Scientist: What surface does the binder cover on this radical SAM protein from Bacillales? The binder is an antibody Fv.

The target sequence is MADYRFVWNERLHIHLPELEREWELYSREVQARIIEEWELIRGRIPDLIMQLEQSINGKQAELNNEENFERSCLLNAQIAEYASRINDLHIWYRLNQELESRRHS

The starting design is VH: DVQLQESGPGLVKPSQSLSLTCSVTGYSISSGGEWSWIRQFPGNKLEWMGYIYSDGLTSFNPSLKSRFSITRDTSKNQFFLKLNSVTTEDTATYYCTRVESYINAMAFWGQGTSVTVSS VL: DIQLTQTTSSLSASLGDRVTISCRASQDVKKRLNWYQQKPDGTVKLLIYYASKLHSGVPSRFTASGSGRDYSLAISNLEQEDIATYFCQQGLKSPYTFGGGTKLEIK

Here is the predicted structure of the unmutated complex.
Amino acid sequence: MADYRFVWNERLHIHLPELEREWELYSREVQARIIEEWELIRGRIPDLIMQLEQSINGKQAELNNEENFERSCLLNAQIAEYASRINDLHIWYRLNQELESRRHS
Amino acid sequence: DVQLQESGPGLVKPSQSLSLTCSVTGYSISSGGEWSWIRQFPGNKLEWMGYIYSDGLTSFNPSLKSRFSITRDTSKNQFFLKLNSVTTEDTATYYCTRVESYINAMAFWGQGTSVTVSS
Amino acid sequence: DIQLTQTTSSLSASLGDRVTISCRASQDVKKRLNWYQQKPDGTVKLLIYYASKLHSGVPSRFTASGSGRDYSLAISNLEQEDIATYFCQQGLKSPYTFGGGTKLEIK
């Protein structure tokens, strides 16, 4: 328990695992517990991605009608940031497959 | 302990805009979680309207299209609903909630405020 | 949109009874199914999240189970304070939708 935790990531709006040991050093029972908890949490990732896509679409619509150059630059930067978050969420979503393949049996 | 309280007009005329305030105590709306609006129609049907994250990012029910927005004032620890071009079909009790993102559930609810849309 | 059906709109039971409330989803919601209690005065509380997990402060006489499309909430040893309407809600996919509710009355 004390050797791992799930920590809130403000930027990605999700708890992410922090493992203090190499994965293989956890017992079979602890590995199963970590995977189960991550499965609960990561199930939220598809919806988080969808919400970011919705926000990007809204900002794109604003950008299409924006005449002020400085505001256009701000909207573009926000869109790029949200796209970066989507990419990071895809990467985290795949973590479960990696850990499950290395699990004690 | 988090408490939420809705406030605003109870009667709105068709084609006007509905504006409601959610006042939050016991937790900073900028400290985490999602803050949402739910409405309950006559006949008990509940509808999720949308939410705003602690950092200002928003997500809306597509059924509300461009009529609906959520904003916030972190200095007052409040967030707001605005619904444009209302009709009698927008008559409902409106709730504000805090979503606990770890569990993806509306963990805390306000008491609700009744809004009637009538000429 | 994912539709949730609570086929029983009203239940009547006696103090001390056990009742079960059902919720069926239009598609697999992968256990991302929550239960709420709405008291007659309109106050709403979260009871259960992720199909079976008890929210903090909720009495242990509330239990829940389910998977796929089929979920249920059970209330054991009914008390007067359990007079309420119970709603299921899916948290899998936006827009997050609710069941029609099941009103519990104690005779």

Colleague: It covers a helical face, the adjoining strands and a loop, with both charged and hydrophobic side chains. All structures and binding effects here are computed, not measured. I mark binder residues HC or LC, for heavy or light chain, numbered sequentially along each. Unmarked residues are the target's. Each variant is compared with the parent sequence, the best design so far.

Scientist: What's HC tyrosine 53 to serine likely to do to binding?

Colleague: Likely diminish it. CDR-H2 loses an aromatic ring, but neither design is placed reliably on the target, so contacts can't explain the decline.

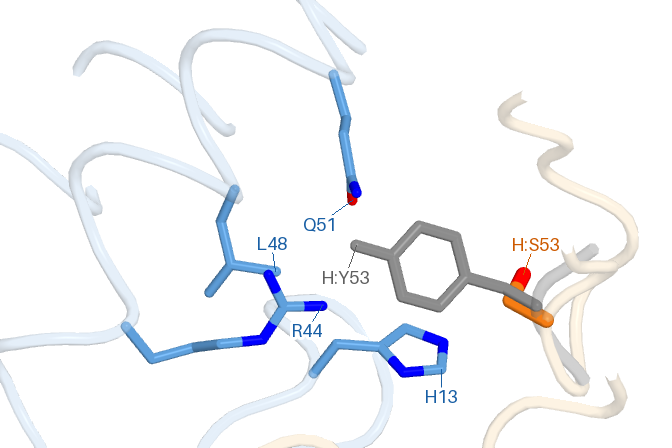
HC tyrosine 53 (gray) to serine (orange), with target His13, Arg44, Leu48 and Gln51 in blue. Here and below, any dashes link polar atoms that lie close in one sampled model; some don't hold up in repeat predictions, and the text doesn't count them.

Scientist: Is HC glutamate 34 to tyrosine a neutral change for binding?

Colleague: No, it's predicted to be detrimental. A bulky ring replaces a negative charge in CDR-H1, again without a dependable pose to interpret.

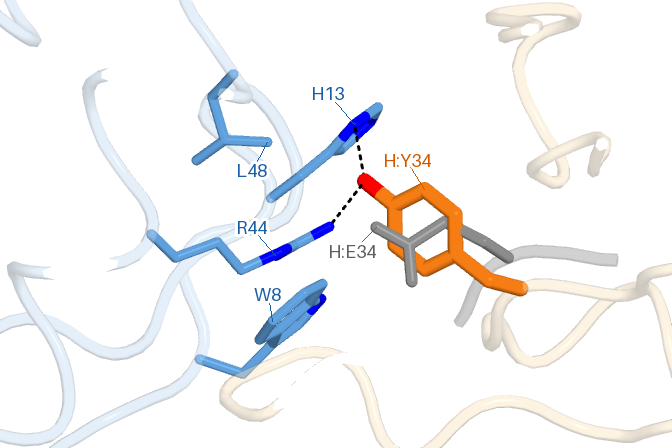
HC glutamate 34 to tyrosine, with target Trp8, His13 and Arg44.

Scientist: Would dropping HC leucine 57 to valine mean missing a better binder?

Colleague: Yes, predicted binding is far better, and this becomes the parent sequence. The binder now has a well-defined pose, with HC Val57 in CDR-H2 against His13. The shorter, beta-branched side chain may fit more easily beside that ring.

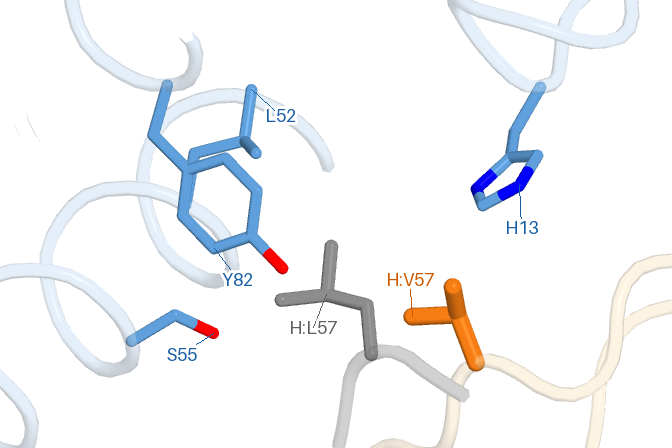
HC leucine 57 to valine, with target His13 and Tyr82.

Scientist: Will HC glycine 33 to arginine, with LC tyrosine 96 to phenylalanine, let the binder engage more strongly?

Colleague: No, far less strongly in the prediction. In the parent sequence, HC Gly33 grazes Trp8, while LC Tyr96 in CDR-L3 hydrogen-bonds to Arg44, Asp47 and Gln51. The variant's pose is uncertain. Either the missing hydroxyl or crowding by arginine could be responsible.

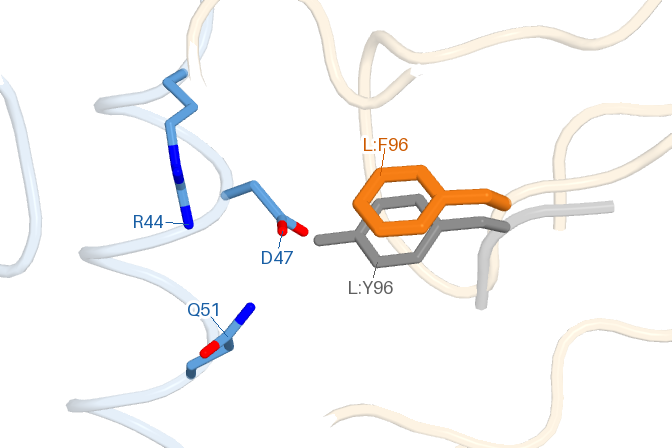
LC tyrosine 96 to phenylalanine, with target Arg44, Asp47 and Gln51.

Scientist: What are LC leucine 92 to lysine and LC serine 94 to arginine likely to do together?

Colleague: Likely diminish binding greatly. LC Leu92 brushes Asp47 and LC Ser94 makes a backbone hydrogen bond to it, but the variant has no reliable pose. Two added positive charges in CDR-L3 may be unwelcome near Arg44.

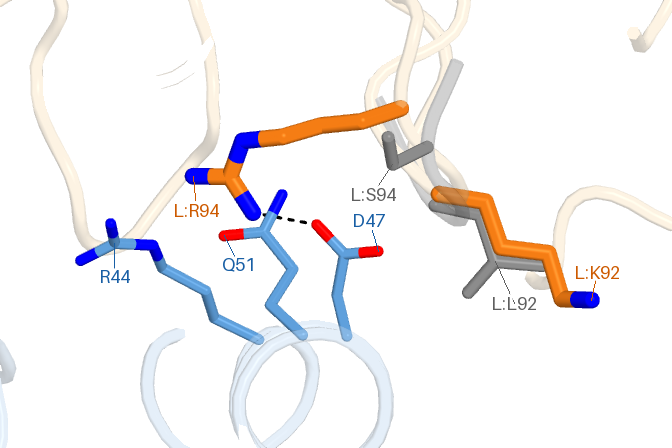
LC leucine 92 to lysine and LC serine 94 to arginine, with target Arg44, Asp47 and Gln51.

Scientist: Is HC aspartate 55 to alanine neutral?

Colleague: No, it's predicted to be very detrimental. Despite their like charges, HC Asp55 rests against Glu10 and makes a backbone hydrogen bond to it. It also touches and hydrogen-bonds to His13. With alanine the pose becomes doubtful, suggesting that the carboxylate's interactions outweigh the repulsion.

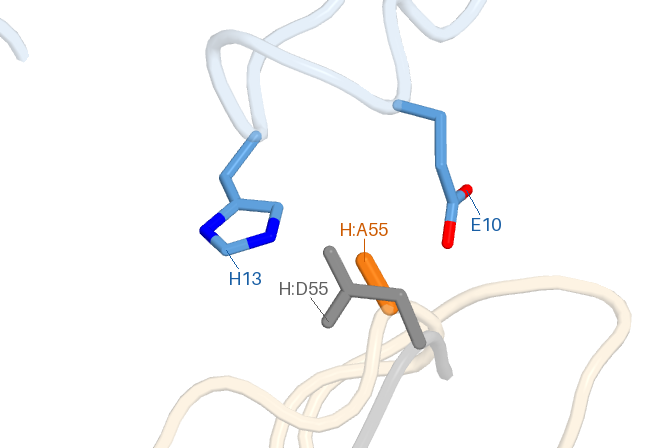
HC aspartate 55 to alanine, overlaid on the earlier pose, with target Glu10 and His13.

Scientist: I'm tempted to drop HC serine 101 to arginine with HC tyrosine 102 to histidine. Would I miss a better binder?

Colleague: No, predicted binding declines sharply. In CDR-H3, HC Ser101 makes a backbone hydrogen bond to Arg44, and HC Tyr102 lies against Leu40 and Ile41. The variant can't be placed reliably, perhaps through repulsion from Arg44 or poorer hydrophobic packing.

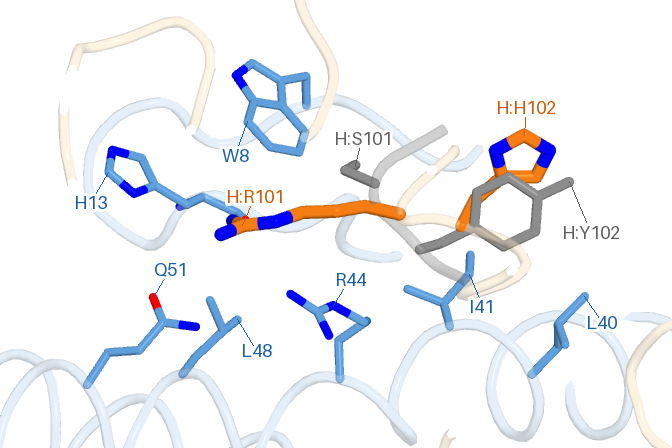
HC serine 101 to arginine and HC tyrosine 102 to histidine, with target Leu40, Ile41 and Arg44.

Scientist: Will HC isoleucine 29 to aspartate, with HC tyrosine 53 to phenylalanine, strengthen engagement?

Colleague: Yes, it's expected to, and both carry forward. HC position 29 makes no lasting contact either way. HC Phe53 gives up tyrosine's hydrogen bonds to Arg44 and Gln51, but meets Trp8 as well as His13. Other contacts shift, including new hydrogen bonds to His15. Aromatic packing may help, though neither change is isolated.

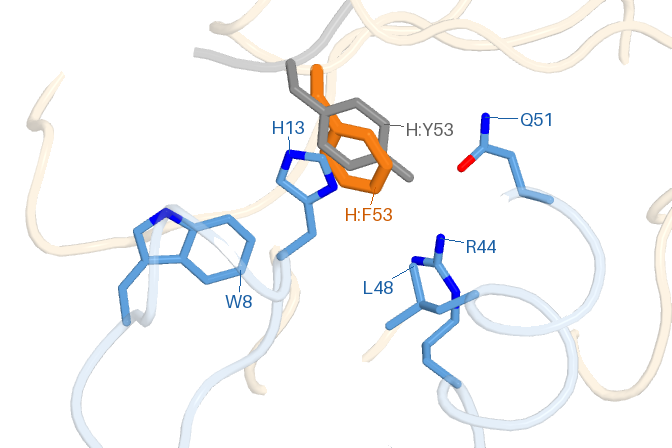
HC tyrosine 53 to phenylalanine, with target Trp8, His13, Arg44 and Gln51.

Scientist: What's HC aspartate 29 to glutamate likely to do?

Colleague: Likely nothing, so aspartate stays. Neither acid at this CDR-H1 position touches the target consistently.

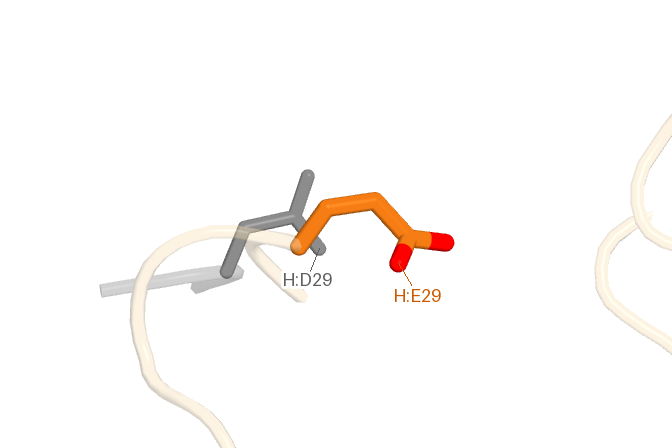
HC aspartate 29 to glutamate, with no target residue close enough to draw.

Scientist: Is HC asparagine 104 to phenylalanine neutral?

Colleague: No, it's predicted to be beneficial, and it joins the parent sequence. Both residues lie against Arg44 from CDR-H3, but a ring may offer arginine a broader surface, possibly with cation–pi attraction. LC Tyr96 also gains packing against Asp47.

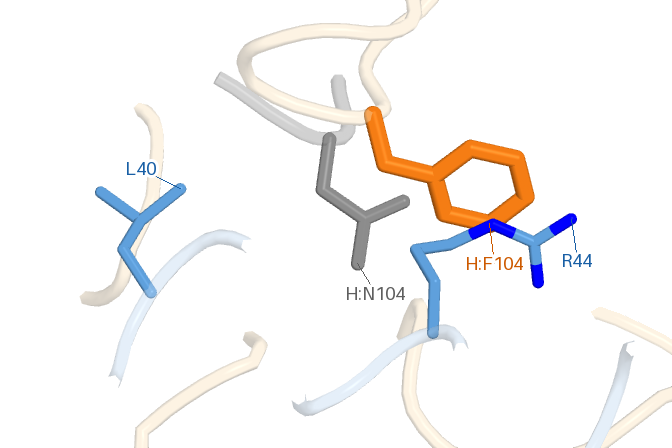
HC asparagine 104 to phenylalanine, with target Leu40 and Arg44.

Scientist: Would dropping LC tyrosine 49 to serine mean missing a better binder?

Colleague: No, modelled binding falls steeply. This framework tyrosine only skims Leu40, and serine loses that contact. Elsewhere, HC Tyr51 loses its hydrogen bond to Arg44, and HC Tyr102 trades Phe6 and Glu37 for Leu40. The ring may therefore help position the binding loops.

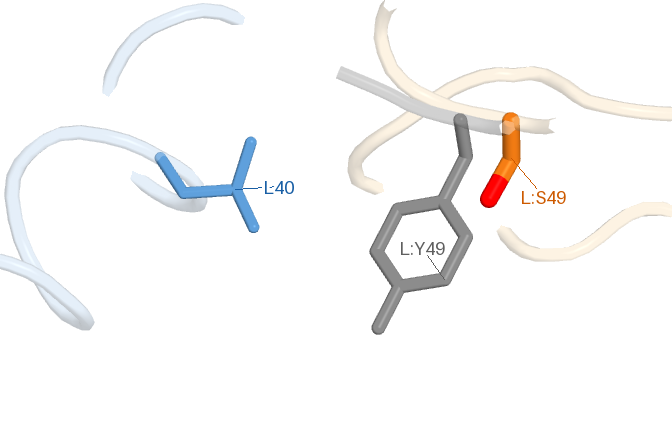
LC tyrosine 49 to serine, with target Leu40.

Scientist: Will LC arginine 32 to serine let the binder engage more strongly?

Colleague: No, far less strongly, by prediction. From CDR-L1, arginine hydrogen-bonds to the backbone of Glu39 and Leu40 and lies along Leu40 and Gly43. Serine keeps none of this, presumably being too short to reach the helix.

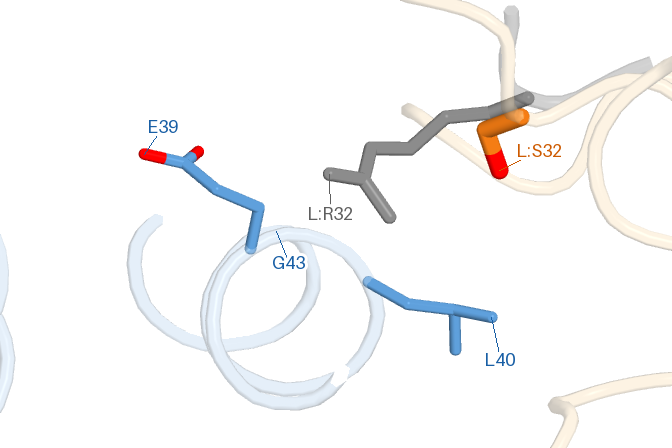
LC arginine 32 to serine, with target Glu39, Leu40 and Gly43.

Scientist: What's HC glycine 32 to arginine likely to do to binding?

Colleague: Likely diminish it. Arginine presses against Trp8, which glycine hardly reaches, but HC Tyr51 loses its hydrogen bonds to Arg44 and Gln51. Extra bulk in CDR-H1 may displace neighbouring contacts.

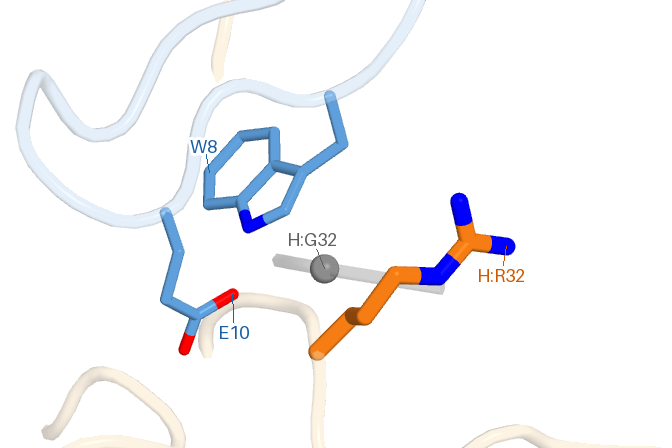
HC glycine 32 to arginine, with target Trp8 and Glu10.

Scientist: Is HC phenylalanine 53 to tyrosine, with LC serine 94 to phenylalanine, neutral?

Colleague: No, it's computed to be detrimental. HC Tyr53 keeps the packing on Trp8 and His13 and adds a hydrogen bond to Arg44, while HC Tyr51 loses its own. LC Phe94 lacks serine's backbone hydrogen bond to Asp47. Either change could carry the cost.

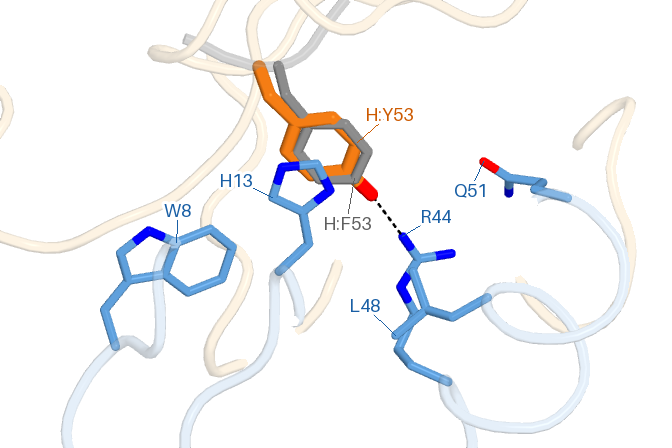
HC phenylalanine 53 to tyrosine, with target Trp8, His13 and Arg44.

Scientist: I'm tempted to drop HC tyrosine 51 to histidine with HC tyrosine 102 to lysine. Would I miss a better binder?

Colleague: Yes, predicted binding improves, and both carry forward. HC His51 keeps the hydrogen bond to Gln51 but not to Arg44. HC Lys102 keeps His15 while giving up Phe6, Glu37 and Ile41. Meanwhile, HC Ser54 and HC Asp55 gain hydrogen bonds to Glu10, so the benefit may come indirectly, from CDR-H2 settling against the target's loop.

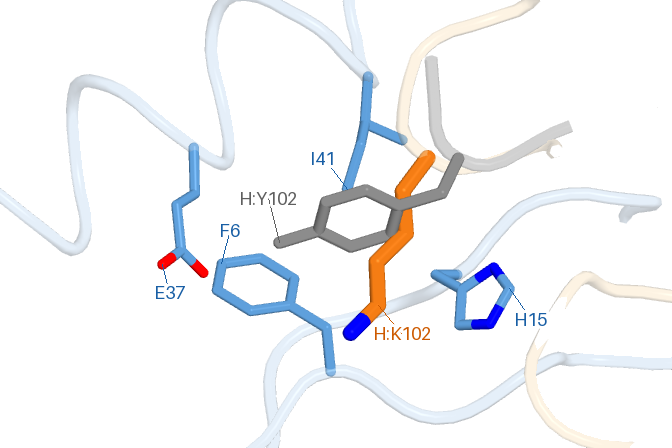
HC tyrosine 102 to lysine, with target Phe6, His15, Glu37 and Ile41.

Scientist: Will HC glycine 32 to tryptophan, with LC tyrosine 50 to isoleucine, strengthen engagement?

Colleague: No, it's expected to weaken it. Glycine grazes Trp8 and His15, whereas tryptophan finds no stable partner. LC Ile50 retains tyrosine's contact with Leu40, but LC Tyr49 loses its packing there, and LC Lys53 loses its salt bridge to Glu36. The two changes' effects can't be separated.

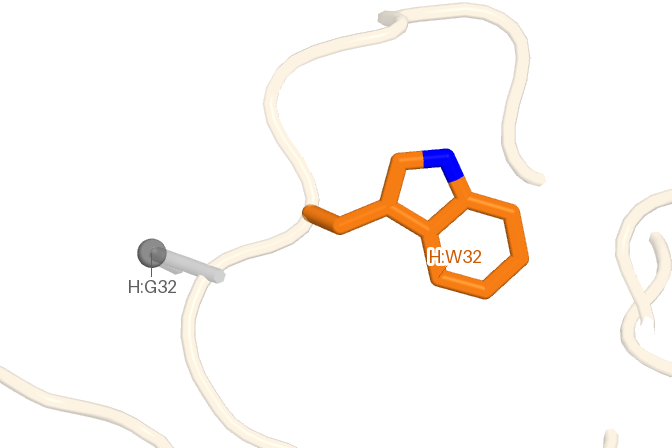
HC glycine 32 to tryptophan, with the old binder overlaid on the new pose and no target residue close enough to draw.

Scientist: What's HC lysine 102 to arginine likely to do?

Colleague: Likely nothing, so lysine stays. Both long, positive side chains rest against His15, and arginine's added contact with Ile41 brings no evident gain.

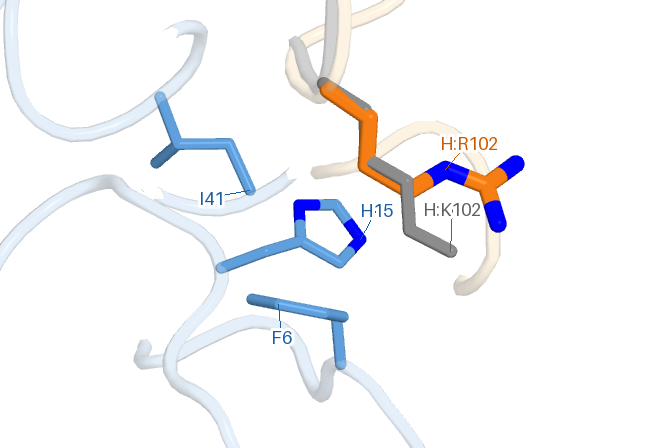
HC lysine 102 to arginine, with target Phe6, His15 and Ile41.

Scientist: Which design comes out best?

Colleague: The one carrying HC Asp29, HC His51, HC Phe53, HC Val57, HC Lys102 and HC Phe104, with LC unchanged. It is predicted to bind far better than the start, with a confidently modelled interface.

Its sequence is VH: DVQLQESGPGLVKPSQSLSLTCSVTGYSDSSGGEWSWIRQFPGNKLEWMGHIFSDGVTSFNPSLKSRFSITRDTSKNQFFLKLNSVTTEDTATYYCTRVESKIFAMAFWGQGTSVTVSS VL: DIQLTQTTSSLSASLGDRVTISCRASQDVKKRLNWYQQKPDGTVKLLIYYASKLHSGVPSRFTASGSGRDYSLAISNLEQEDIATYFCQQGLKSPYTFGGGTKLEIK

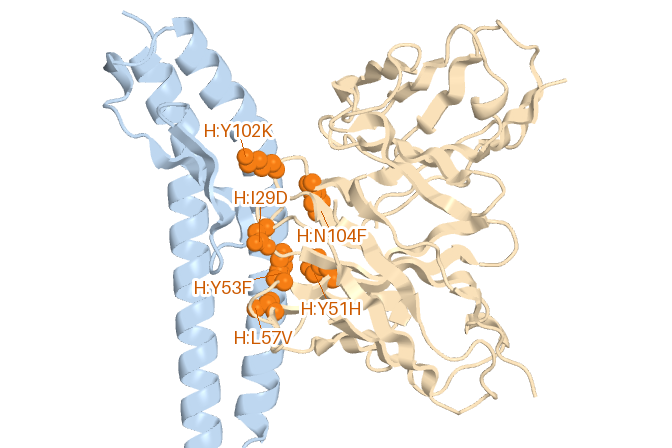
The final complex, with the target pale blue, the binder pale orange and the changed side chains as orange spheres.

Scientist: So what does this target want from a binder?

Colleague: At the strands and loop, the predictions favor compact HC Val57 beside His13, an aromatic ring at HC position 53 against Trp8 and His13, and HC Asp55, which bonds to Glu10 and His13 and, in the best design, forms a salt bridge with Arg85. Lysine and arginine serve about equally at HC position 102, against His15.

On the helical face, they favor aromatic HC Phe104 and acidic HC Glu34 at Arg44, long LC Arg32 reaching the backbone, and the ring of LC Tyr49 beside Leu40. HC His51, LC Ser94 and LC Tyr96 supply hydrogen bonds around Asp47 and Gln51.

They disfavor bulk at HC position 32 and trimming HC Asp55, LC Arg32 or LC Tyr49 to small residues. Added positive charge at HC positions 33 and 101 or LC positions 92 and 94 also looks risky, though that evidence comes only from paired changes.